# Mutating a minibinder against the chaperone SecB

The surface to be covered on SecB, a protein-export chaperone from Lactobacillales, consists of β-strands with neighboring loops and helical segments. It mixes hydrophobic side chains with charged and polar ones.

Target sequence: MTKENEQPVIYFQAYKIEKFSYIKKDNSKNTDSDEKKEEPFRISVSPGYDETNSRAVIEVHVIFNNDDISVDIAVNGYFDLVDGKTENFEKYLVINGTAILFPYIRSMVSMLTSLDNEHAILLPTINTKNLWNNKDK

Starting binder, 73 residues: GVSEEEFERSIKLAKEFAGDRSAVVVRRLKKNKVELVVLTKDGEKYEVDSVEEARELAKEINGEFFIVYEYSL

Modelled complex:
């Protein structure tokens, strides 16, 4: 059996934008201040769950920076959990929940930046399994 | 790591889920260090060495189990 965990453990119900910040930088500000920057791209994922009511939420927080713009977006995704399958649902929330939400975030960034810039910004492709596999680094 | 702003949002969310019940919020501080916050009326904080220890502590206090455990790339 190569796909023992294929059946859904979580069901996506809704999302809500909790923070949406877009700042166009001024060239006179010299956006290359180094160390503290402003990583070019960071994604952070924070799951939360209520086993008693079989509900969960995940916050996906994305920060993107280049010389011209700064984007800071946090989105909550709300999920129902399958009863009796709670042992690995944290993994499913982190991997699958993020995979469900990230396309919405990517689309929002692309659409917003295309309105204010010559070209849309595309957030990098991510492998959400690495969120889980790298958690102890 | 988890930003303070993100952690505060997670605390707020945990309170919404827990209501008057106890809730457990776990923050990864660095490497394998975590901070466990039990959200009763006192907001006590405990530092444990792993998520497994945090889960065991949460069971002992009959709290709802919430994990805020930043996963990042």
């Amino acid at each position: 059996m190569t796909k023992e965990n294929e059946q859904p453990v979580i069901y996506f119900q809704a999302y809500k934008i909790e923070k949406f910040s877009y700042i166009k930088k001024d060239n006179s500000k010299n956006t290359d201040s180094d160390e503290k920057k402003e990583e070019p791209f960071r994604i952070s994922v924070s799951p939360g769950y209520d086993e008693t009511n079989s509900r969960a939420v995940i916050e996906v927080h994305v920060i993107f920076n280049n010389d011209d713009i700064s984007v800071d977006i946090a989105v909550n995704g709300y999920f129902d959990l399958v009863d009796g399958k709670t042992e690995n649902f944290e993994k499913y929330l982190v991997i699958n929940g993020t995979a469900i939400l990230f396309p919405y975030i990517r689309s929002m960034v692309s659409m917003l930046t295309s309105l204010d810039n010559e070209h849309a910004i595309l957030l990098p492709t991510i492998n959400t399994k690495n969120l889980w596999n790298n958690k102890d680094k | 790591g988890v930003s303070e702003e993100e952690f505060e949002r997670s605390i707020k969310l945990a309170k919404e889920f827990a209501g008057d019940r106890s809730a457990v919020v776990v923050r990864r501080l660095k490497k394998n260090k975590v901070e466990l916050v039990v959200l009763t009326k006192d907001g006590e904080k405990y530092e444990v060495d792993s998520v497994e220890e945090a889960r065991e502590l949460a069971k002992e206090i009959n709290g709802e189990f919430f994990i805020v455990y930043e996963y990042s790339l």

All structures here are computed, and every binding outcome is judged from those models rather than measured. Each variant is made from the baseline, the best design so far, and its mutations carry forward only if predicted binding improves.

## Glu6→Gln

Glu6, in the binder's first helix, only grazes target Ser44 and His61. With glutamine, predicted binding is essentially unchanged. The new amide also makes only marginal contact, suggesting that the charge matters little in this pose.

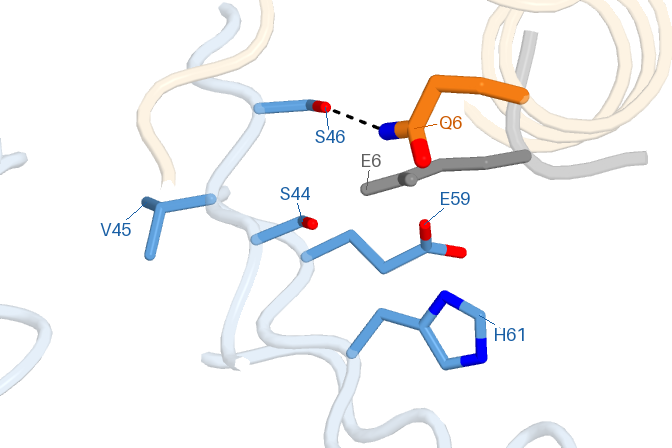
Glu6→Gln, with the old side chain gray, the new one orange, and target residues including Ser44, Glu59 and His61 blue. Here and below, any dashes link polar atoms that lie close in one sampled model; a bond that most other predictions lack is treated as absent in the text.

## Glu5→Leu and Arg28→Asn

Binder Glu5, in the first helix, forms a salt bridge with target Lys19. Arg28, in the first strand, pairs with target Asp136 and hydrogen-bonds to the Lys135 backbone. The variant is predicted to bind about as tightly as the baseline. Neither replacement keeps a steady contact, so these links appear dispensable here.

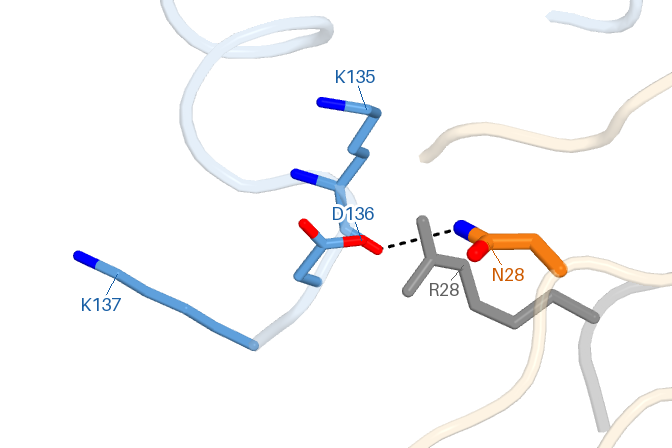
Arg28→Asn beside target Lys135, Asp136 and Lys137.

## Glu6→Leu and Leu13→Gly

In the binder's first helix, Glu6 lies near target Ser44 and His61, while Leu13 rests against Val57. Predicted binding is reduced, and the binder cannot be placed reliably. Glycine removes a hydrophobic side chain and may loosen the helix, although either mutation could be responsible.

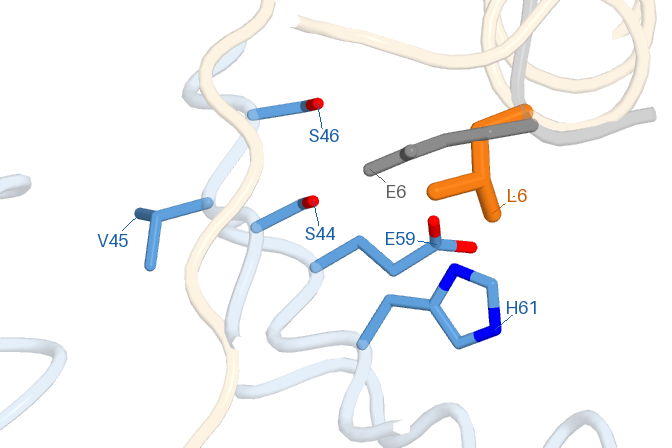
Glu6→Leu, overlaid on the baseline pose, near target Ser44, Glu59 and His61.

## Arg9→Asp and Phe65→Ile

Binder Arg9, in the first helix, pairs with target Glu59 near Lys19. Phe65, in the third strand, lies against target Tyr49. This variant is predicted to bind more weakly, with no dependable pose. Aspartate may repel Glu59, and isoleucine may fit Tyr49 less well.

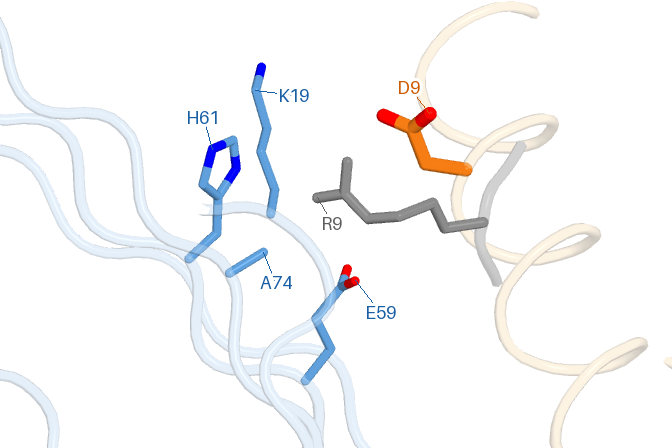
Arg9→Asp near target Lys19, Glu59 and His61.

## Arg9→Lys

Here only binder Arg9, the partner of target Glu59, changes. Predicted binding is reduced, and the binder's placement is uncertain. Since lysine is also positive, arginine's longer reach or its broad, hydrogen-bonding guanidinium group probably matters.

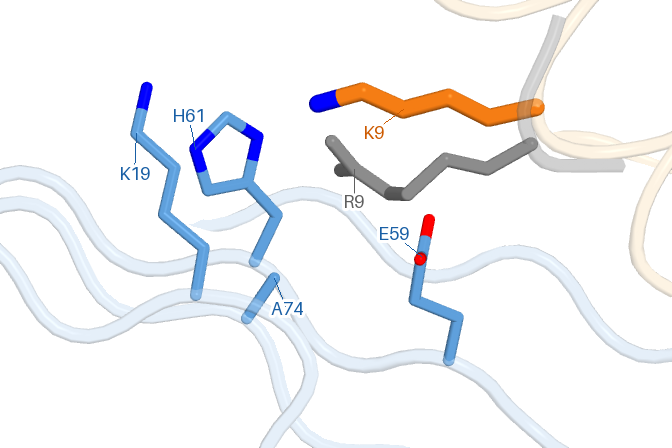
Arg9→Lys near target Lys19, Glu59 and His61.

## Glu64→His

Glu64, in the binder's third strand, sits close to the similarly charged target Asp50. Histidine leaves predicted binding about the same. It touches Asp50 and hydrogen-bonds to it, so the contacts do not explain the lack of benefit.

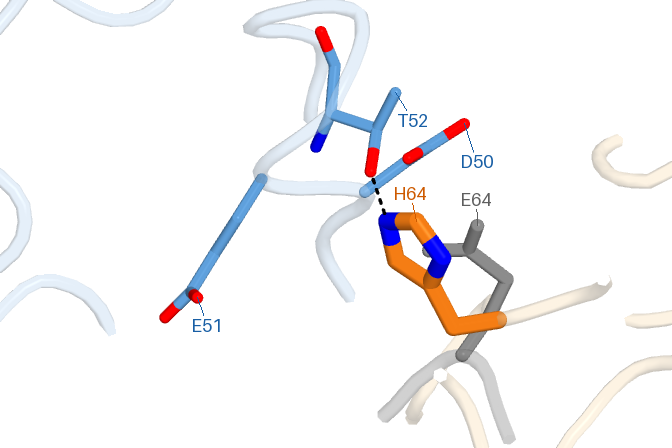
Glu64→His beside target Asp50, Glu51 and Thr52.

## Ile67→Val

Ile67, also in the third strand, brushes target Pro47, Gly48, Tyr49 and Glu90. The valine variant is predicted to bind more tightly and becomes the baseline. Its contacts remain faint, now including target Ser46, and offer no clear explanation. A smaller side chain that still favors a β-strand may fit more easily.

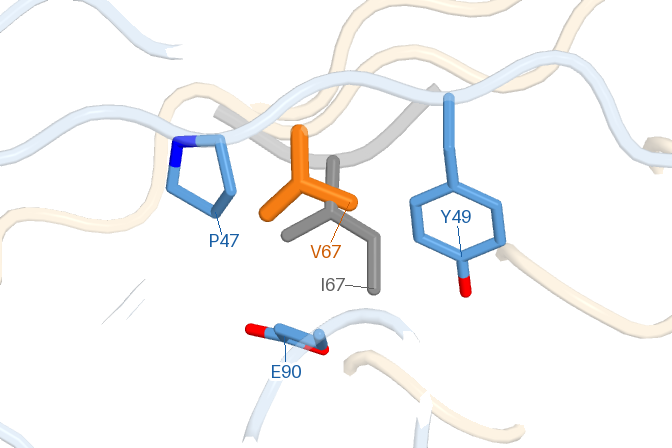
Ile67→Val near target Pro47, Tyr49 and Glu90.

## Arg21→Glu and Glu64→Trp

Binder loop residue Arg21 pairs with target Asp50 but lies near the target's positive Arg55. Binder Glu64 also touches Asp50. Predicted binding is greatly improved, and both mutations enter the baseline.

The pose shifts. Glu21 pairs with target Arg55, though it remains near Asp50, and Trp64 spreads over target Gly48, Tyr49, Asp50 and Arg55. Binder Glu5 switches from target Lys19 to Arg42, and Glu6 gains a hydrogen bond to Ser44. The ring, the charge reversal and the repositioning could all contribute.

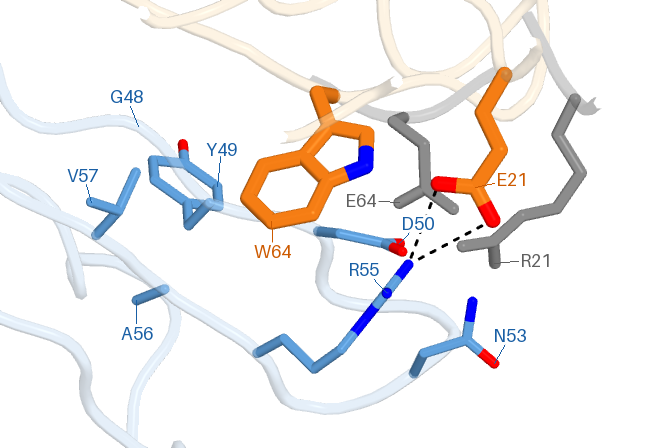
Arg21→Glu and Glu64→Trp with target Gly48, Tyr49, Asp50 and Arg55.

## Trp64→His and Tyr69→Gln

Binder Trp64 covers the patch around target Asp50. Along the same strand, Tyr69 pairs its backbone with target Val45, hydrogen-bonds to Glu90 and touches Val94 and Lys135. Predicted binding is sharply reduced. His64 retains only Asp50, and Gln69 scarcely reaches Val45 and Lys135. Lost packing at either site could account for this.

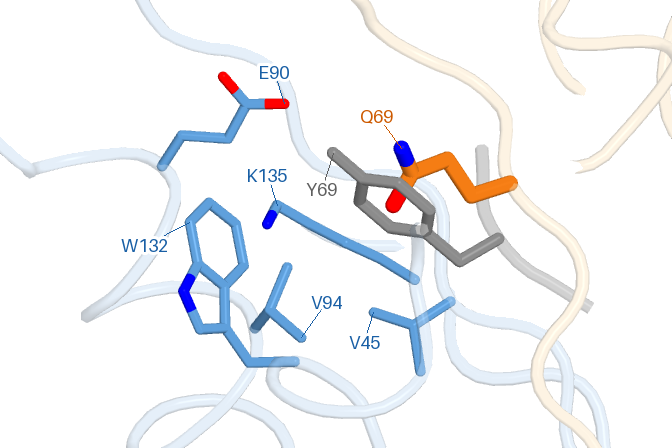
Tyr69→Gln among target Val45, Glu90, Val94 and Lys135.

## Phe65→His

Binder Phe65 meets target Tyr49 through both packing and backbone hydrogen bonding. The variant is predicted to bind much more weakly. Histidine keeps both interactions and adds a hydrogen bond, so the local contacts do not explain the loss. The site may prefer a larger, less polar ring.

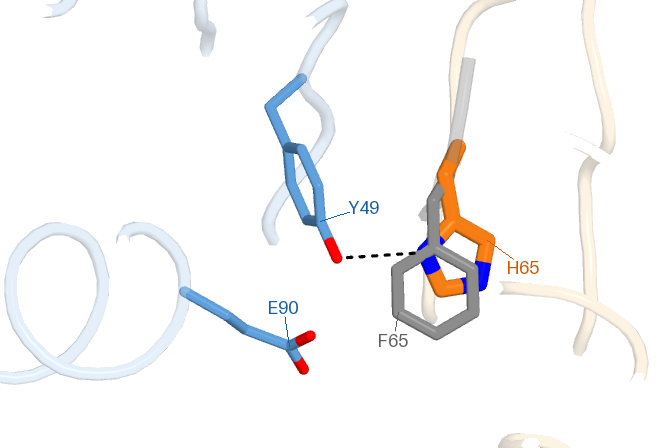
Phe65→His near target Tyr49 and Glu90.

## Glu5→Tyr and Trp64→Asn

Binder Glu5 pairs with target Arg42, while Trp64 spans target Gly48 to Asp50 and Arg55. Predicted binding is greatly reduced. Tyr5 finds no lasting partner, Asn64 touches only Asp50, and the binder shifts, losing Glu6's hydrogen bonds to target Ser44 and His61. The helix and strand may both lose anchorage.

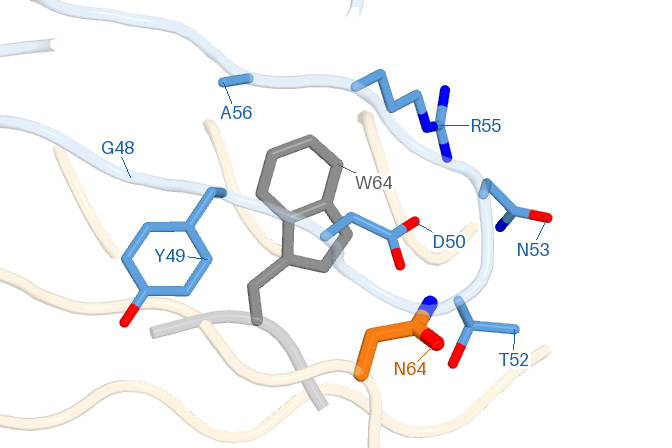
Trp64→Asn beside target Tyr49, Asp50 and Arg55.

## Arg9→His

Binder Arg9 bridges to target Glu59 and leans on His61. With histidine, the design is predicted to bind far more weakly. A hydrogen bond to Glu59 replaces the salt bridge, and the helix loses links to target Arg42 and Ser44. A shorter, mostly neutral side chain apparently cannot do arginine's job.

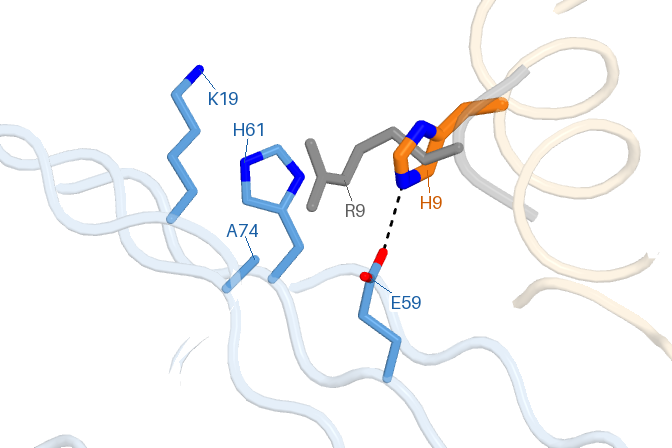
Arg9→His near target Lys19, Glu59 and His61.

## Leu13→Asn

Binder Leu13 nestles against target Val57 and Glu59. This single mutation greatly reduces predicted binding. Asparagine makes no stable contact, and helix links to target Arg42 and Ser44 disappear. Leucine's hydrophobic packing probably helps seat the whole helix.

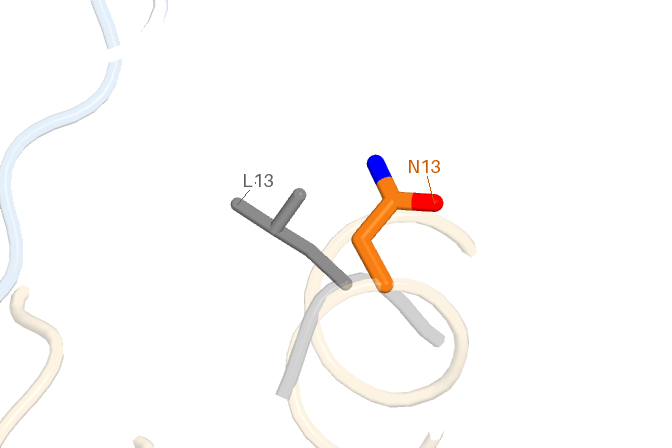
Leu13→Asn, with the baseline binder overlaid on the new pose and no target residue close enough to draw.

## Trp64→Arg, Val67→Arg and Tyr71→Val

Along the binder's third strand, Trp64 covers the target's Asp50 patch, Val67 pairs its backbone with target Pro47, and Tyr71 pairs with target Ile43 while touching Leu131 and Asn134. Predicted binding is strongly reduced.

In the shifted pose, Arg64 makes only glancing contact, Arg67 rests on target Gly48, and Val71 pairs with target Val45. The strand seems to slip out of register, but no single mutation can be blamed.

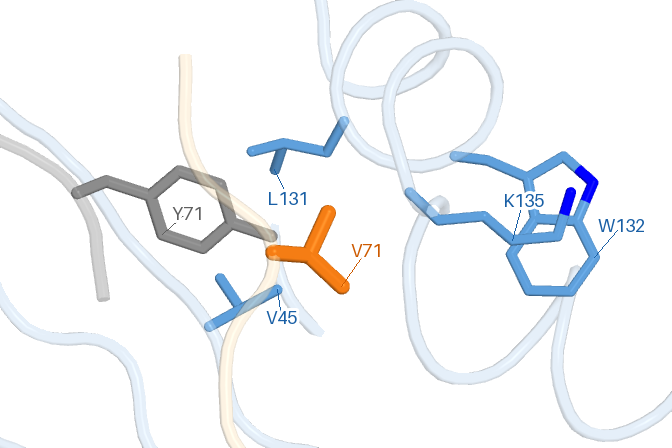
Tyr71→Val, with the baseline binder overlaid on the new pose, near target Val45, Leu131 and Lys135.

## Lys15→Arg, Trp64→Leu and Ser72→Asn

Binder Lys15, in the first helix, has no regular target partner. In the third strand, Trp64 lies over the target's Asp50 patch and Ser72 hydrogen-bonds to target Glu39. The variant is predicted to bind much more weakly. No reliable pose emerges, leaving the cause unresolved.

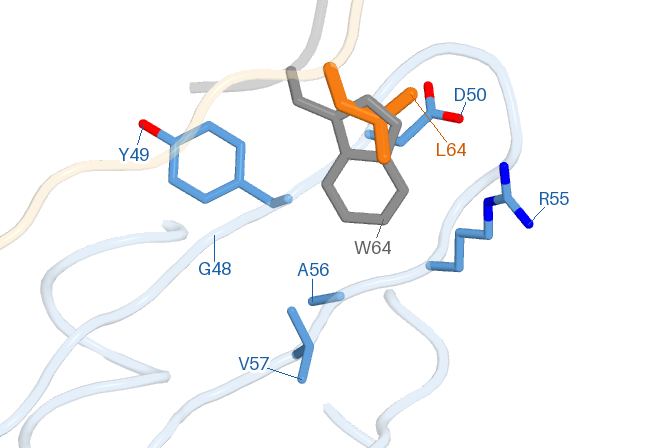
Trp64→Leu near target Tyr49, Asp50 and Arg55.

## Arg28→Tyr and Val67→Ala

Binder Arg28 forms a salt bridge with target Asp136, and Val67 touches target Pro47 and Glu90. Predicted binding is reduced. Tyr28 instead hydrogen-bonds to Glu90 and touches target Lys135, while Ala67 keeps its backbone bonds but loses the packing. Alanine may be too small, though the lost salt bridge could also matter.

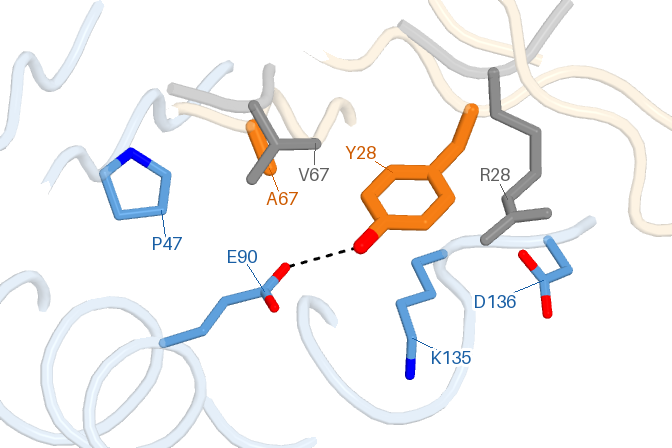
Arg28→Tyr and Val67→Ala with target Pro47, Glu90, Lys135 and Asp136.

## Glu6→Asn, Glu21→Arg and Trp64→Ala

Binder Glu6 pairs with target Arg42 and hydrogen-bonds to Ser44 and His61. Binder Glu21 pairs with target Arg55 near Asp50, both of which Trp64 touches. Predicted binding is improved, and this variant becomes the baseline.

Asn6 keeps the hydrogen bonds, the restored Arg21 pairs with Asp50 and hydrogen-bonds to target Thr52, and Ala64 touches Asp50. Binder Val2 also gains contact with target Ile63. Tryptophan is therefore not essential. Its earlier replacements all retained Glu21, so Arg21 may compensate here, but the mutations' effects cannot be separated.

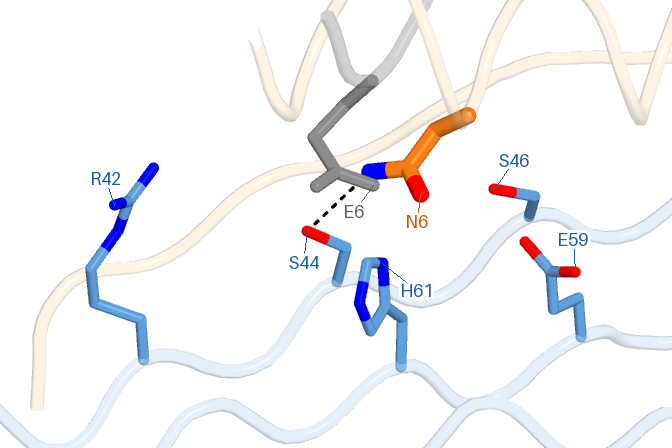
Glu6→Asn near target Arg42, Ser44 and His61.

## Arg55→Tyr

The binder's own Arg55, in its second helix, forms a salt bridge with target Glu90. Tyrosine greatly reduces predicted binding. It touches target Tyr49 and hydrogen-bonds to Glu51, but these contacts apparently cannot replace the charge pair. The first helix also loses links to target Ile63 and Ser44.

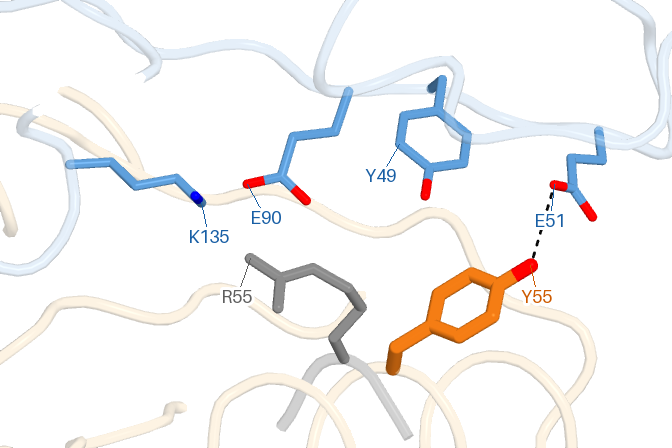
Binder Arg55→Tyr near target Tyr49, Glu51 and Glu90.

## The final design and what SecB wants

The best design carries Glu6→Asn, Glu64→Ala and Ile67→Val, and is predicted to bind far more tightly than the starting binder.

Final sequence: GVSEENFERSIKLAKEFAGDRSAVVVRRLKKNKVELVVLTKDGEKYEVDSVEEARELAKEINGAFFVVYEYSL

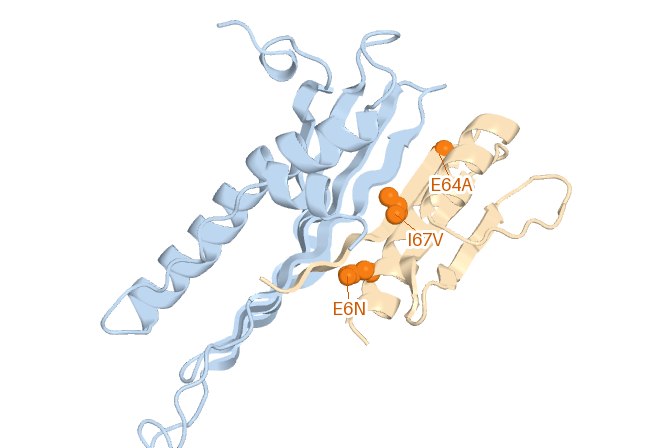
The final complex, with the target pale blue, the binder pale orange, and side chains that differ from the start as orange spheres.

The predictions favor a binder strand that pairs its backbone with the target from Phe41 to Tyr49. Its side chains are hydrophobic or aromatic: Phe65 against target Tyr49, a compact Val67 against Pro47, and Tyr69 and Tyr71 reaching the target's helices, although neither tyrosine is tested alone.

On the binder's helices, they favor Arg9 facing target Glu59, hydrophobic Leu13 on target Val57, and Arg55 facing target Glu90. Binder positions 6, 21 and 64 are best read as a set, with polar Asn6, positive Arg21 and small Ala64 the preferred combination.

The models argue against replacing Arg9, even with lysine, putting polar residues at positions 13 or 65, giving up the salt bridge to target Glu90, or disturbing the strand's register.